Mutations in a minibinder against a Sulfitobacter acetyltransferase

The target was an acetyltransferase from Sulfitobacter sp. SK012.

Target sequence: MTGFCVNTDKQIILFGVKSPLAVDYQETIERAGLKLTTAISVGSTVRLLNREKLKPLAECKNGIRPGRFIACAFVPSNRRKLSQIARENRYVEYPGLIDPTAVVSRSSRIGVGTYLNAGVVLGGQSIISEHVFINRASSVGHHYSGYFNS

Starting binder sequence: MRYKVLMVITEFKDGKDIVTALLEDEDGNKGPATVELSEDVEGYEDMFKSITPEQAKEALKKSKKQ

The two are predicted to dock like this:
Amino acid sequence: MTGFCVNTDKQIILFGVKSPLAVDYQETIERAGLKLTTAISVGSTVRLLNREKLKPLAECKNGIRPGRFIACAFVPSNRRKLSQIARENRYVEYPGLIDPTAVVSRSSRIGVGTYLNAGVVLGGQSIISEHVFINRASSVGHHYSGYFNS
Amino acid sequence: MRYKVLMVITEFKDGKDIVTALLEDEDGNKGPATVELSEDVEGYEDMFKSITPEQAKEALKKSKKQ
């Protein structure tokens, strides 16, 4: 029995599943102990590994799904467009989604719709805007997937 | 030169899609590159298209700039 009240405090909707980041969002939601109630697809492309909660937008209009939404996209303007679509369908945005492994100073301020992936470290007095994405910290080791020649 | 990407931040600022990437070269020099995301970037794996070789060199050269 978790609870105290207001079931929506722990319930989250993943809005948009086209981005490869959908897996990262889902993993953070699970690590954070939040209940993913619905993952909403807006287009035909779905990158989510566990599709148990997947529903097309057409089945999710008028706010009928429980929870607050987090818009899932790497490109910020796409994230903002997804957020607008969700609000037009009467959903309320989740506060910033912060992976439990991130270290965030208590003096930091995080805007709504922002996602801090695993291992992110924010120093004191940081102010992060709305709908920002901060990728997980690079893996230390021998993998260098980001190498580019000049 | 070669570099890896340690951290990526994407945000919408002043009407533009902005990426900030922390780069590290083979000698361990680190520096940020802040650029507009290229058209057609959809995810992390292809964001490197937004950073030109000149921008990467500049970011890694000025690790001492405050």

All structures and binding effects described here were computed, and none was measured.

The first trial changed binder aspartate 17 to tryptophan and glycine 43 to phenylalanine, which sharply lowered predicted affinity from that of the starting sequence, the initial working design. On the second strand, Asp17 had rested against target Val75, Pro76 and Ser77 and hydrogen-bonded to Ser77, including its backbone. Gly43, in a loop, had only grazed target Phe74. The variant could not be placed reliably, and either bulky ring may have been responsible.

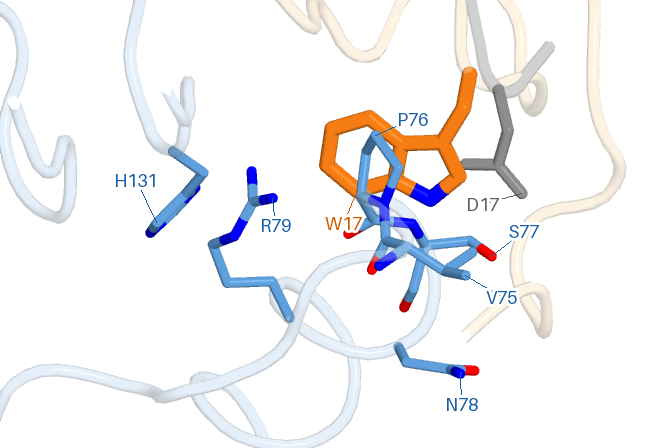
Aspartate 17 to tryptophan, overlaid on the earlier pose near target Val75, Pro76 and Ser77, with the old side chain gray, the new one orange and target residues blue. In every panel, a dashed line is a polar contact in that particular model; only those that persist from model to model count as bonds in the text.

In the second trial, leucine 6 to tyrosine and leucine 37 to phenylalanine made a poorer predicted binder than the working design. Position 6, on the first strand, lost its backbone hydrogen bond to target Ser138 and only brushed target Arg136. Loop residue 37 stayed against target Phe74 but exchanged Val75 for Pro76. Weaker strand pairing or a poorly fitting ring could each explain the loss.

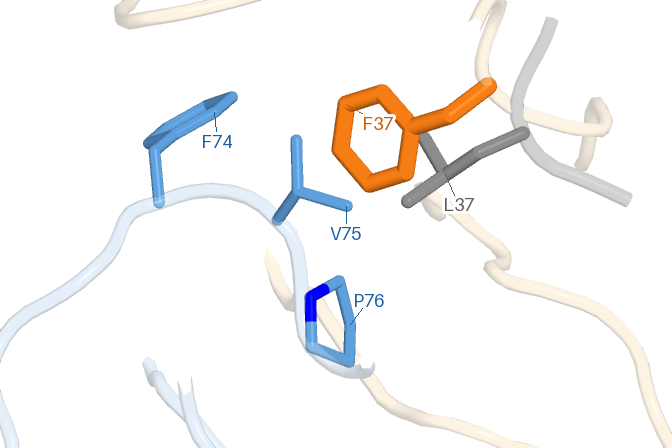
Leucine 37 to phenylalanine, with target Phe74, Val75 and Pro76.

Aspartate 17 to glutamate and glutamate 42 to phenylalanine, in the third trial, rendered the binder less sticky in the model. Glu17 kept the hydrogen bonds to target Ser77 but no longer packed on Val75 or Pro76. In the binder's loop, Phe42 reached target Lys18 and Ser19. The pose shifted, and binder Val8 and Thr10 lost packing on target Phe74 and Pro76, respectively, so the new contacts apparently came at the expense of existing ones.

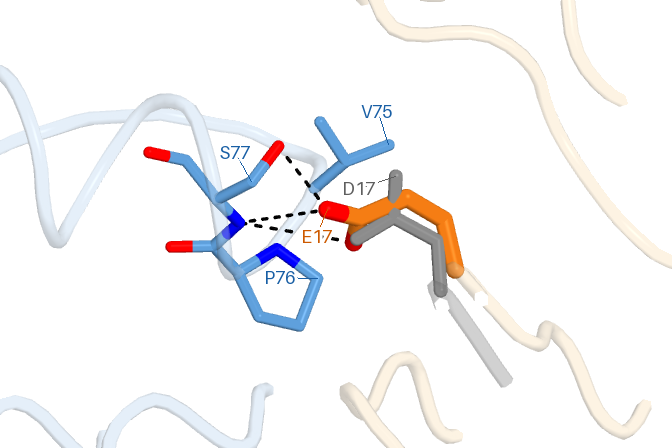
Aspartate 17 to glutamate, with target Val75, Pro76 and Ser77.

The fourth trial combined isoleucine 9 to glutamine with phenylalanine 48 to alanine, and predicted target engagement was reduced. Gln9, on the first strand, kept contact with target Ile134 and added Val132. Ala48, in the first helix, still touched target Phe148, while binder Val8 left target Phe74. A polar amide among hydrophobic residues and the removal of an aromatic ring were both plausible costs.

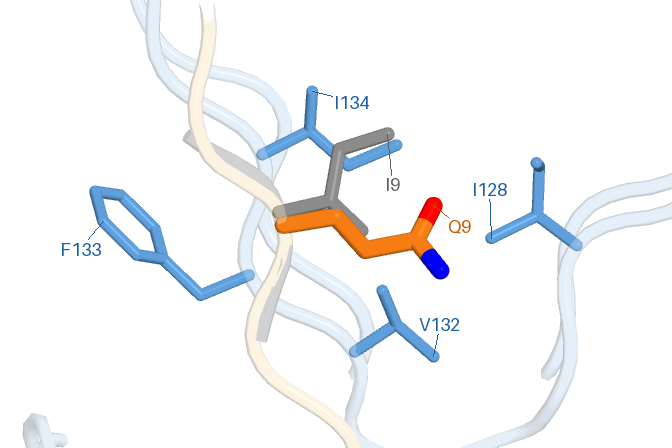
Isoleucine 9 to glutamine, with target Val132, Phe133 and Ile134.

When leucine 6 to arginine and glutamate 45 to serine were introduced in the fifth trial, predicted binding was essentially unchanged. The pose moved and position 6 lost its backbone bond to target Ser138, suggesting that this bond was dispensable. Helix position 45 had no lasting target contact in either form. Neither mutation was kept.

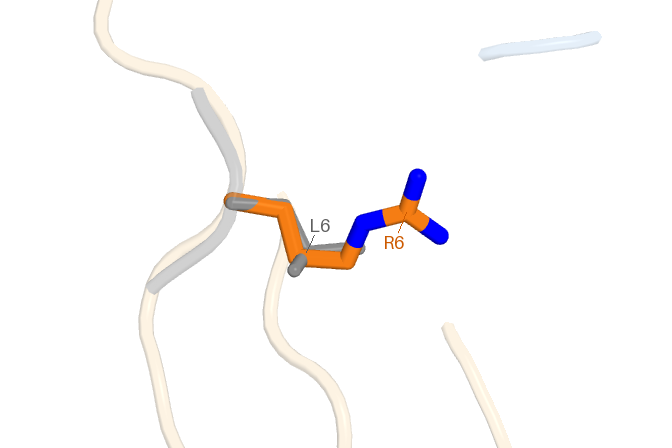
Leucine 6 to arginine, with the old binder overlaid on the new pose and no target residue near enough to draw.

In the sixth trial, aspartate 17 to serine with proline 53 to threonine had no appreciable effect on predicted binding. Ser17 preserved the hydrogen bonds to target Ser77 and the contact with Pro76, so a small polar group seemed sufficient there, even without a charge. Position 53, in the second helix, lost contact with target Ser150. The working design stayed as it was.

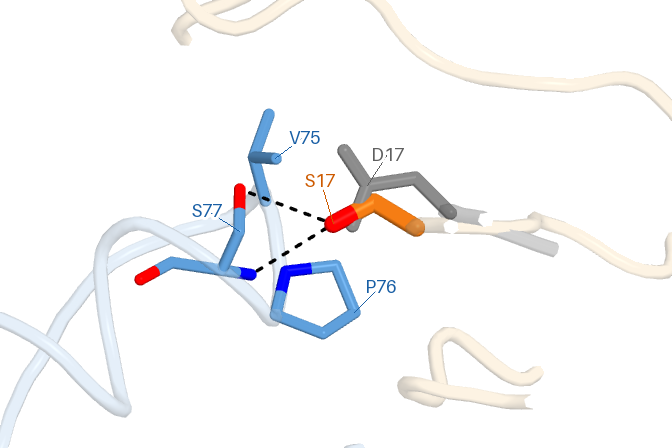
Aspartate 17 to serine, with target Val75, Pro76 and Ser77.

With the working design as the baseline, the seventh trial, leucine 37 to histidine, lowered predicted affinity. His37 still lay against target Phe74 and Val75, and the shifted pose even added hydrogen bonds elsewhere, so the contacts alone did not explain the result. This hydrophobic patch may have suited an aliphatic side chain better than a ring, consistent with the earlier phenylalanine variant.

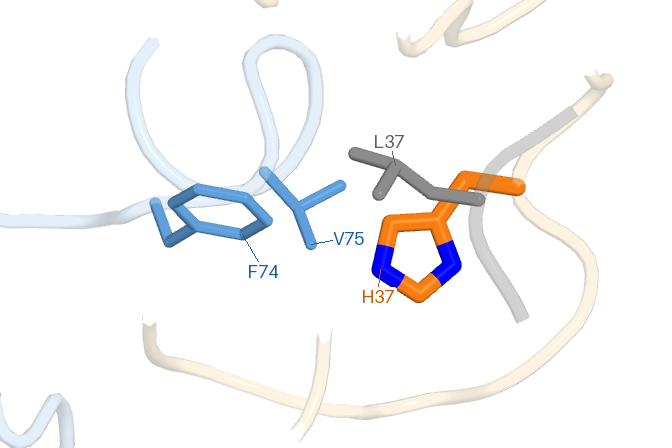
Leucine 37 to histidine, with the old binder overlaid on the new pose beside target Phe74 and Val75.

The eighth trial, aspartate 17 to leucine alone, made a far poorer predicted binder, with no reliable pose. Leucine is close to aspartate in size, but its side chain cannot form hydrogen bonds. Since the serine variant had been tolerated, the likely cause was loss of the polar anchor at target Ser77.

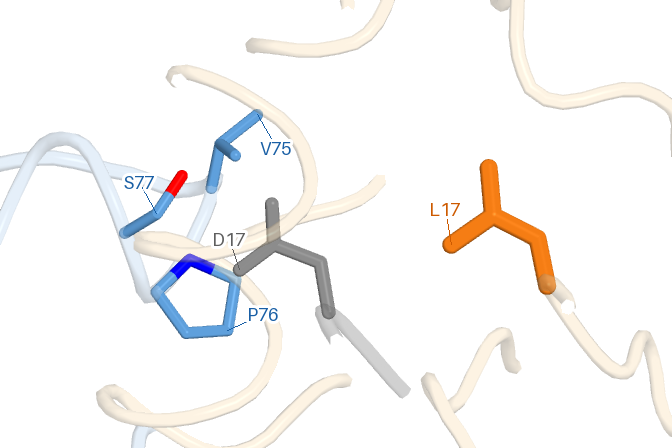
Aspartate 17 to leucine, overlaid on the earlier pose near target Val75, Pro76 and Ser77.

In the ninth trial, glutamate 42 to leucine and glycine 43 to arginine left the binder less sticky in the prediction. Both loop positions had previously just brushed target Phe74. In the altered pose, Leu42 lay against target Lys18 and Arg43 skimmed target Pro20. These modest contacts may not have repaid the loss of an acid near a lysine, or of a flexible glycine.

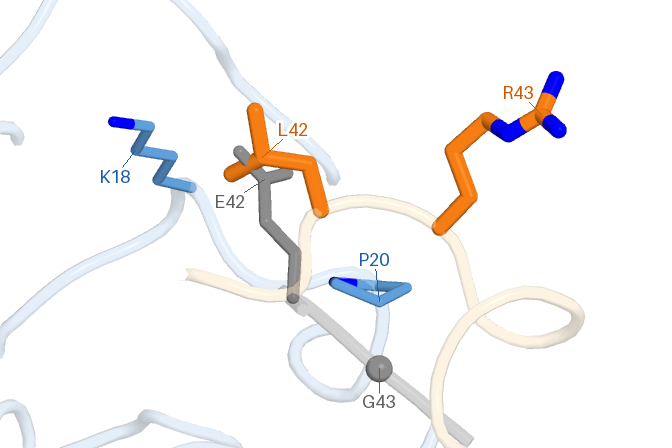
Glutamate 42 to leucine and glycine 43 to arginine, with the old binder overlaid on the new pose beside target Lys18 and Pro20.

The tenth trial tested glycine 43 to valine alone, and modelled engagement fell. Val43 hardly reached target Pro20, while binder Val41 lost its packing on target Phe74 and binder Tyr44 lost its packing on target Asn135, despite new hydrogen bonds elsewhere. Glycine probably allowed a loop shape that seated these neighbours, which would also fit the phenylalanine and arginine variants.

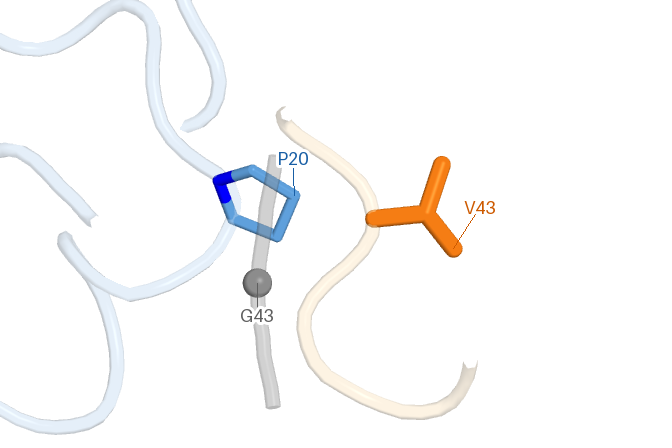
Glycine 43 to valine, with target Pro20.

When valine 8 to serine was introduced in the eleventh trial, predicted binding improved. This first-strand position gave up packing on target Phe74, kept its backbone pairing with Asn135 and gained a hydrogen bond from its backbone to Ser138. As the pose shifted, binder Thr10 moved from target Phe74 onto Phe133, and binder Val19 met Phe74. The smaller, polar residue may have let the strand settle more favorably. This variant became the working design.

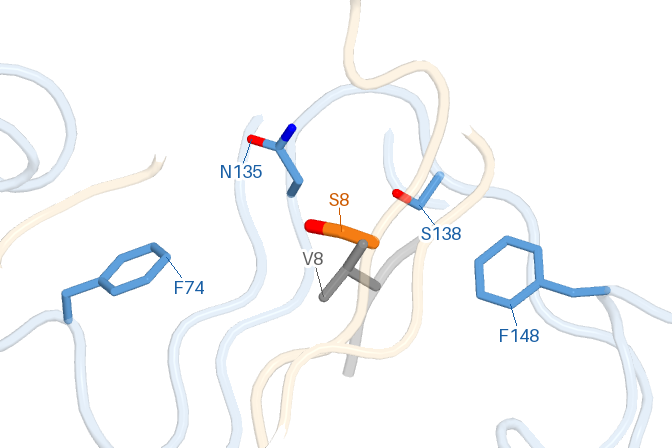
Valine 8 to serine, with target Phe74, Asn135 and Ser138.

In the twelfth trial, aspartate 17 to leucine with glutamate 42 to leucine greatly weakened predicted binding, and no dependable pose emerged. In the working design, Glu42 now formed a salt bridge with target Lys18, and Asp17 still held target Ser77. Neither leucine side chain could supply those interactions, although the earlier single mutation suggested that Leu17 was enough to account for the result.

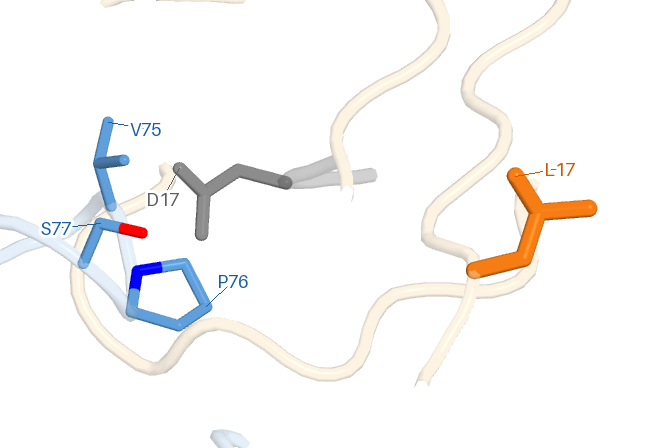
Aspartate 17 to leucine, overlaid on the earlier pose beside target Val75, Pro76 and Ser77.

The thirteenth trial, threonine 10 to serine, kept predicted affinity at about the working design's level. Ser10 retained the first strand's backbone bond to target Phe133 and its contact with Pro76, but lost the packing on Phe133. The threonine methyl group therefore seemed to contribute little. The mutation was not adopted.

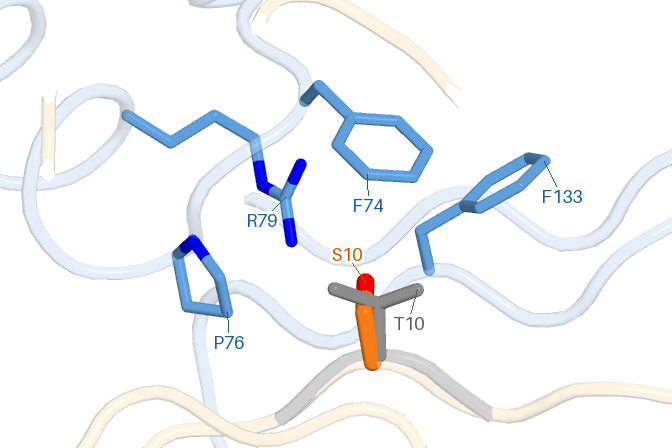
Threonine 10 to serine, with target Pro76 and Phe133.

Phenylalanine 12 to glycine and aspartate 17 to isoleucine, in the fourteenth trial, gave a much poorer predicted binder. On the first strand, Gly12 lost the already faint contacts with target Pro76, Ser77 and Arg80. Ile17 touched only target Val75, with no bonds to Ser77. The strand pairing also slipped, as binder Met7 replaced Ser8 opposite target Asn135. Loss of the polar anchor was again a likely cause, though glycine may also have loosened the strand.

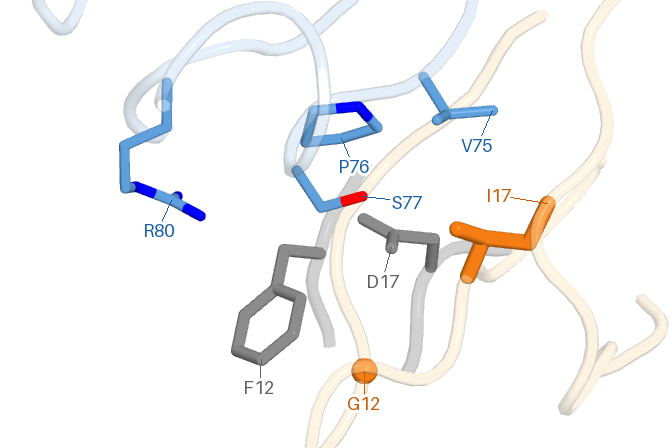
Phenylalanine 12 to glycine and aspartate 17 to isoleucine, with target Val75, Pro76, Ser77 and Arg80.

In the fifteenth trial, isoleucine 9 to arginine and glutamate 11 to methionine made the binder less sticky by prediction. Ile9 had packed among target Ile134, Val140 and Tyr144, whereas Arg9 retained only Ile134. Position 11 remained peripheral. The pose shifted, and binder Ser8 lost its bond to target Ser138. As with glutamine, a long polar side chain at position 9 may have been ill suited to the hydrophobic surface.

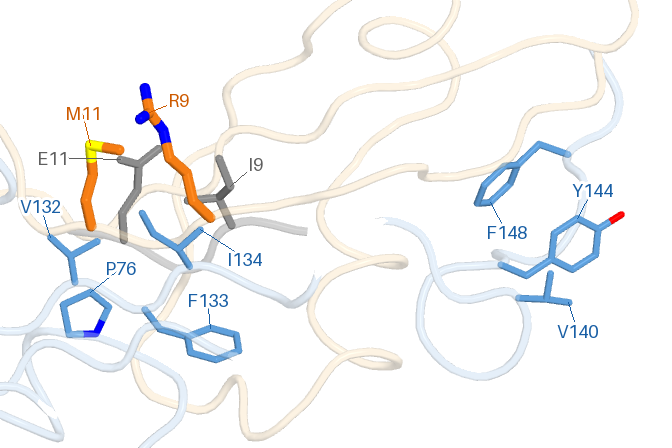
Isoleucine 9 to arginine and glutamate 11 to methionine, with target Val132, Ile134, Val140 and Tyr144.

The sixteenth trial paired isoleucine 9 to valine with phenylalanine 12 to glutamate, and predicted engagement increased. Val9 stayed on target Ile134 and met Tyr147 in place of Val140 and Tyr144. Glu12 replaced a loosely engaged ring, packing on target Pro76 and forming a salt bridge with Arg80. Binder Glu11 also gained a hydrogen bond to target Tyr147. Charge pairing and compact hydrophobic packing could both have helped, and the two mutations entered the working design together.

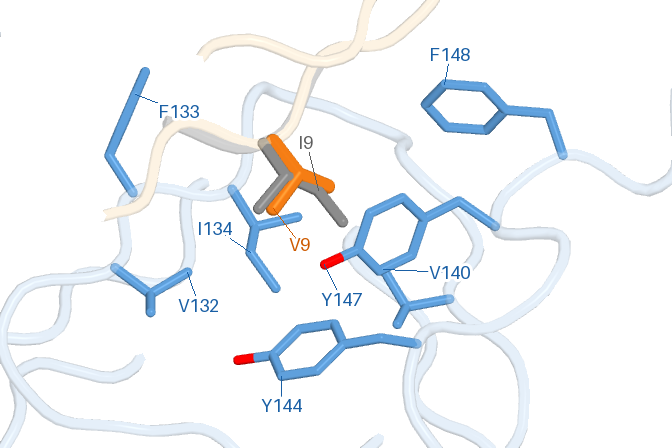
Isoleucine 9 to valine, with target Ile134, Val140, Tyr144 and Tyr147.

When methionine 7 to alanine and tyrosine 44 to valine were introduced in the seventeenth trial, computed binding improved. Ala7 kept the first strand's packing on target Ser138 and Phe148. In the first helix, Tyr44 had touched target Leu21, Phe74, Phe133 and Asn135 and hydrogen-bonded to Asn135, whereas Val44 merely rested on Asn135. The reduced contacts did not explain the gain, although smaller side chains may have relieved crowding. Both mutations were carried forward.

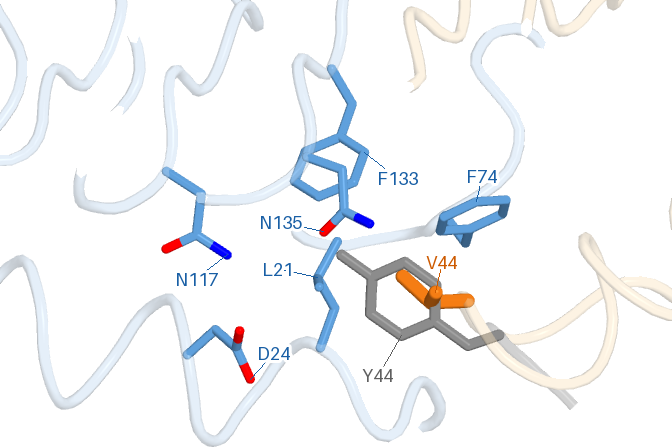
Tyrosine 44 to valine, with target Leu21, Phe74, Phe133 and Asn135.

In the eighteenth trial, threonine 10 to serine with glutamate 39 to aspartate had little effect on predicted binding. Ser10 kept its backbone bond to target Phe133 but lost its packing. Loop residue Asp39 kept a backbone bond to target Asn78 but lost the salt bridge to Lys81. Binder Leu37 gained contact with target Phe74, perhaps offsetting these losses. Neither mutation was retained.

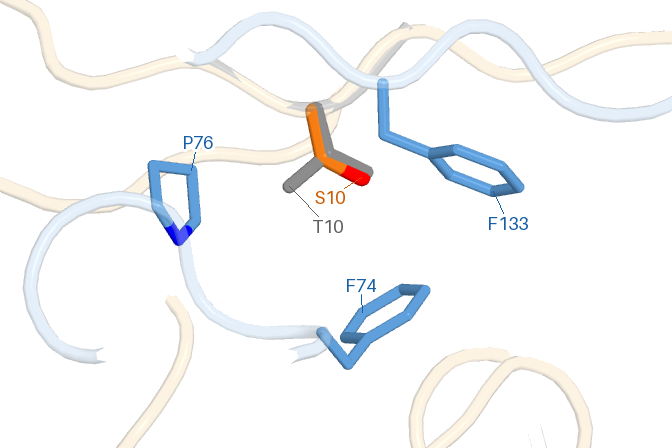
Threonine 10 to serine, with target Phe74, Pro76 and Phe133.

The best design overall was that of the seventeenth trial, carrying methionine 7 to alanine, valine 8 to serine, isoleucine 9 to valine, phenylalanine 12 to glutamate and tyrosine 44 to valine. It was predicted to bind far better than the starting design, and its interface was modelled with confidence.

Final binder sequence: MRYKVLASVTEEKDGKDIVTALLEDEDGNKGPATVELSEDVEGVEDMFKSITPEQAKEALKKSKKQ

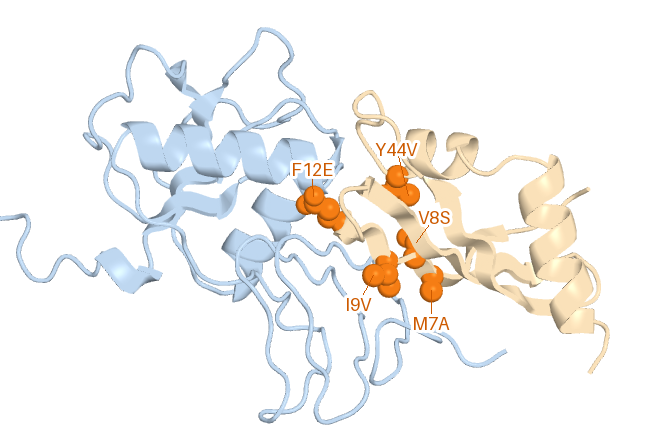
The final complex, with the target pale blue, the binder pale orange and the side chains that differ from the start shown as orange spheres.

Overall, the predictions favored a binder strand of compact residues paired with the target backbone at Phe133 and Asn135. Serine suited binder position 8, and threonine or serine served at position 10. The best design placed valine at position 9 against target Ile134 and Tyr147, alanine at 7 against Ser138 and Phe148, and valine at 44 against Asn135, although these were tested only in pairs. Binder Val41 and Met47 covered target Phe74, and Thr20 and Leu22 covered target Phe148.

The clearest preference was for a short hydrogen-bonding side chain at binder position 17, aspartate or serine, facing target Ser77. Acidic residues complemented the target's basic ones, with binder Glu12 opposite Arg80, Glu42 opposite Lys18 and Arg47, and Glu39 opposite Lys81, though the last salt bridge appeared dispensable. The predictions argued against hydrophobic residues at position 17, replacing the glycine at 43 and placing a ring at 37. With less certainty, they also disfavored long polar side chains at position 9 and hydrophobic ones at 42.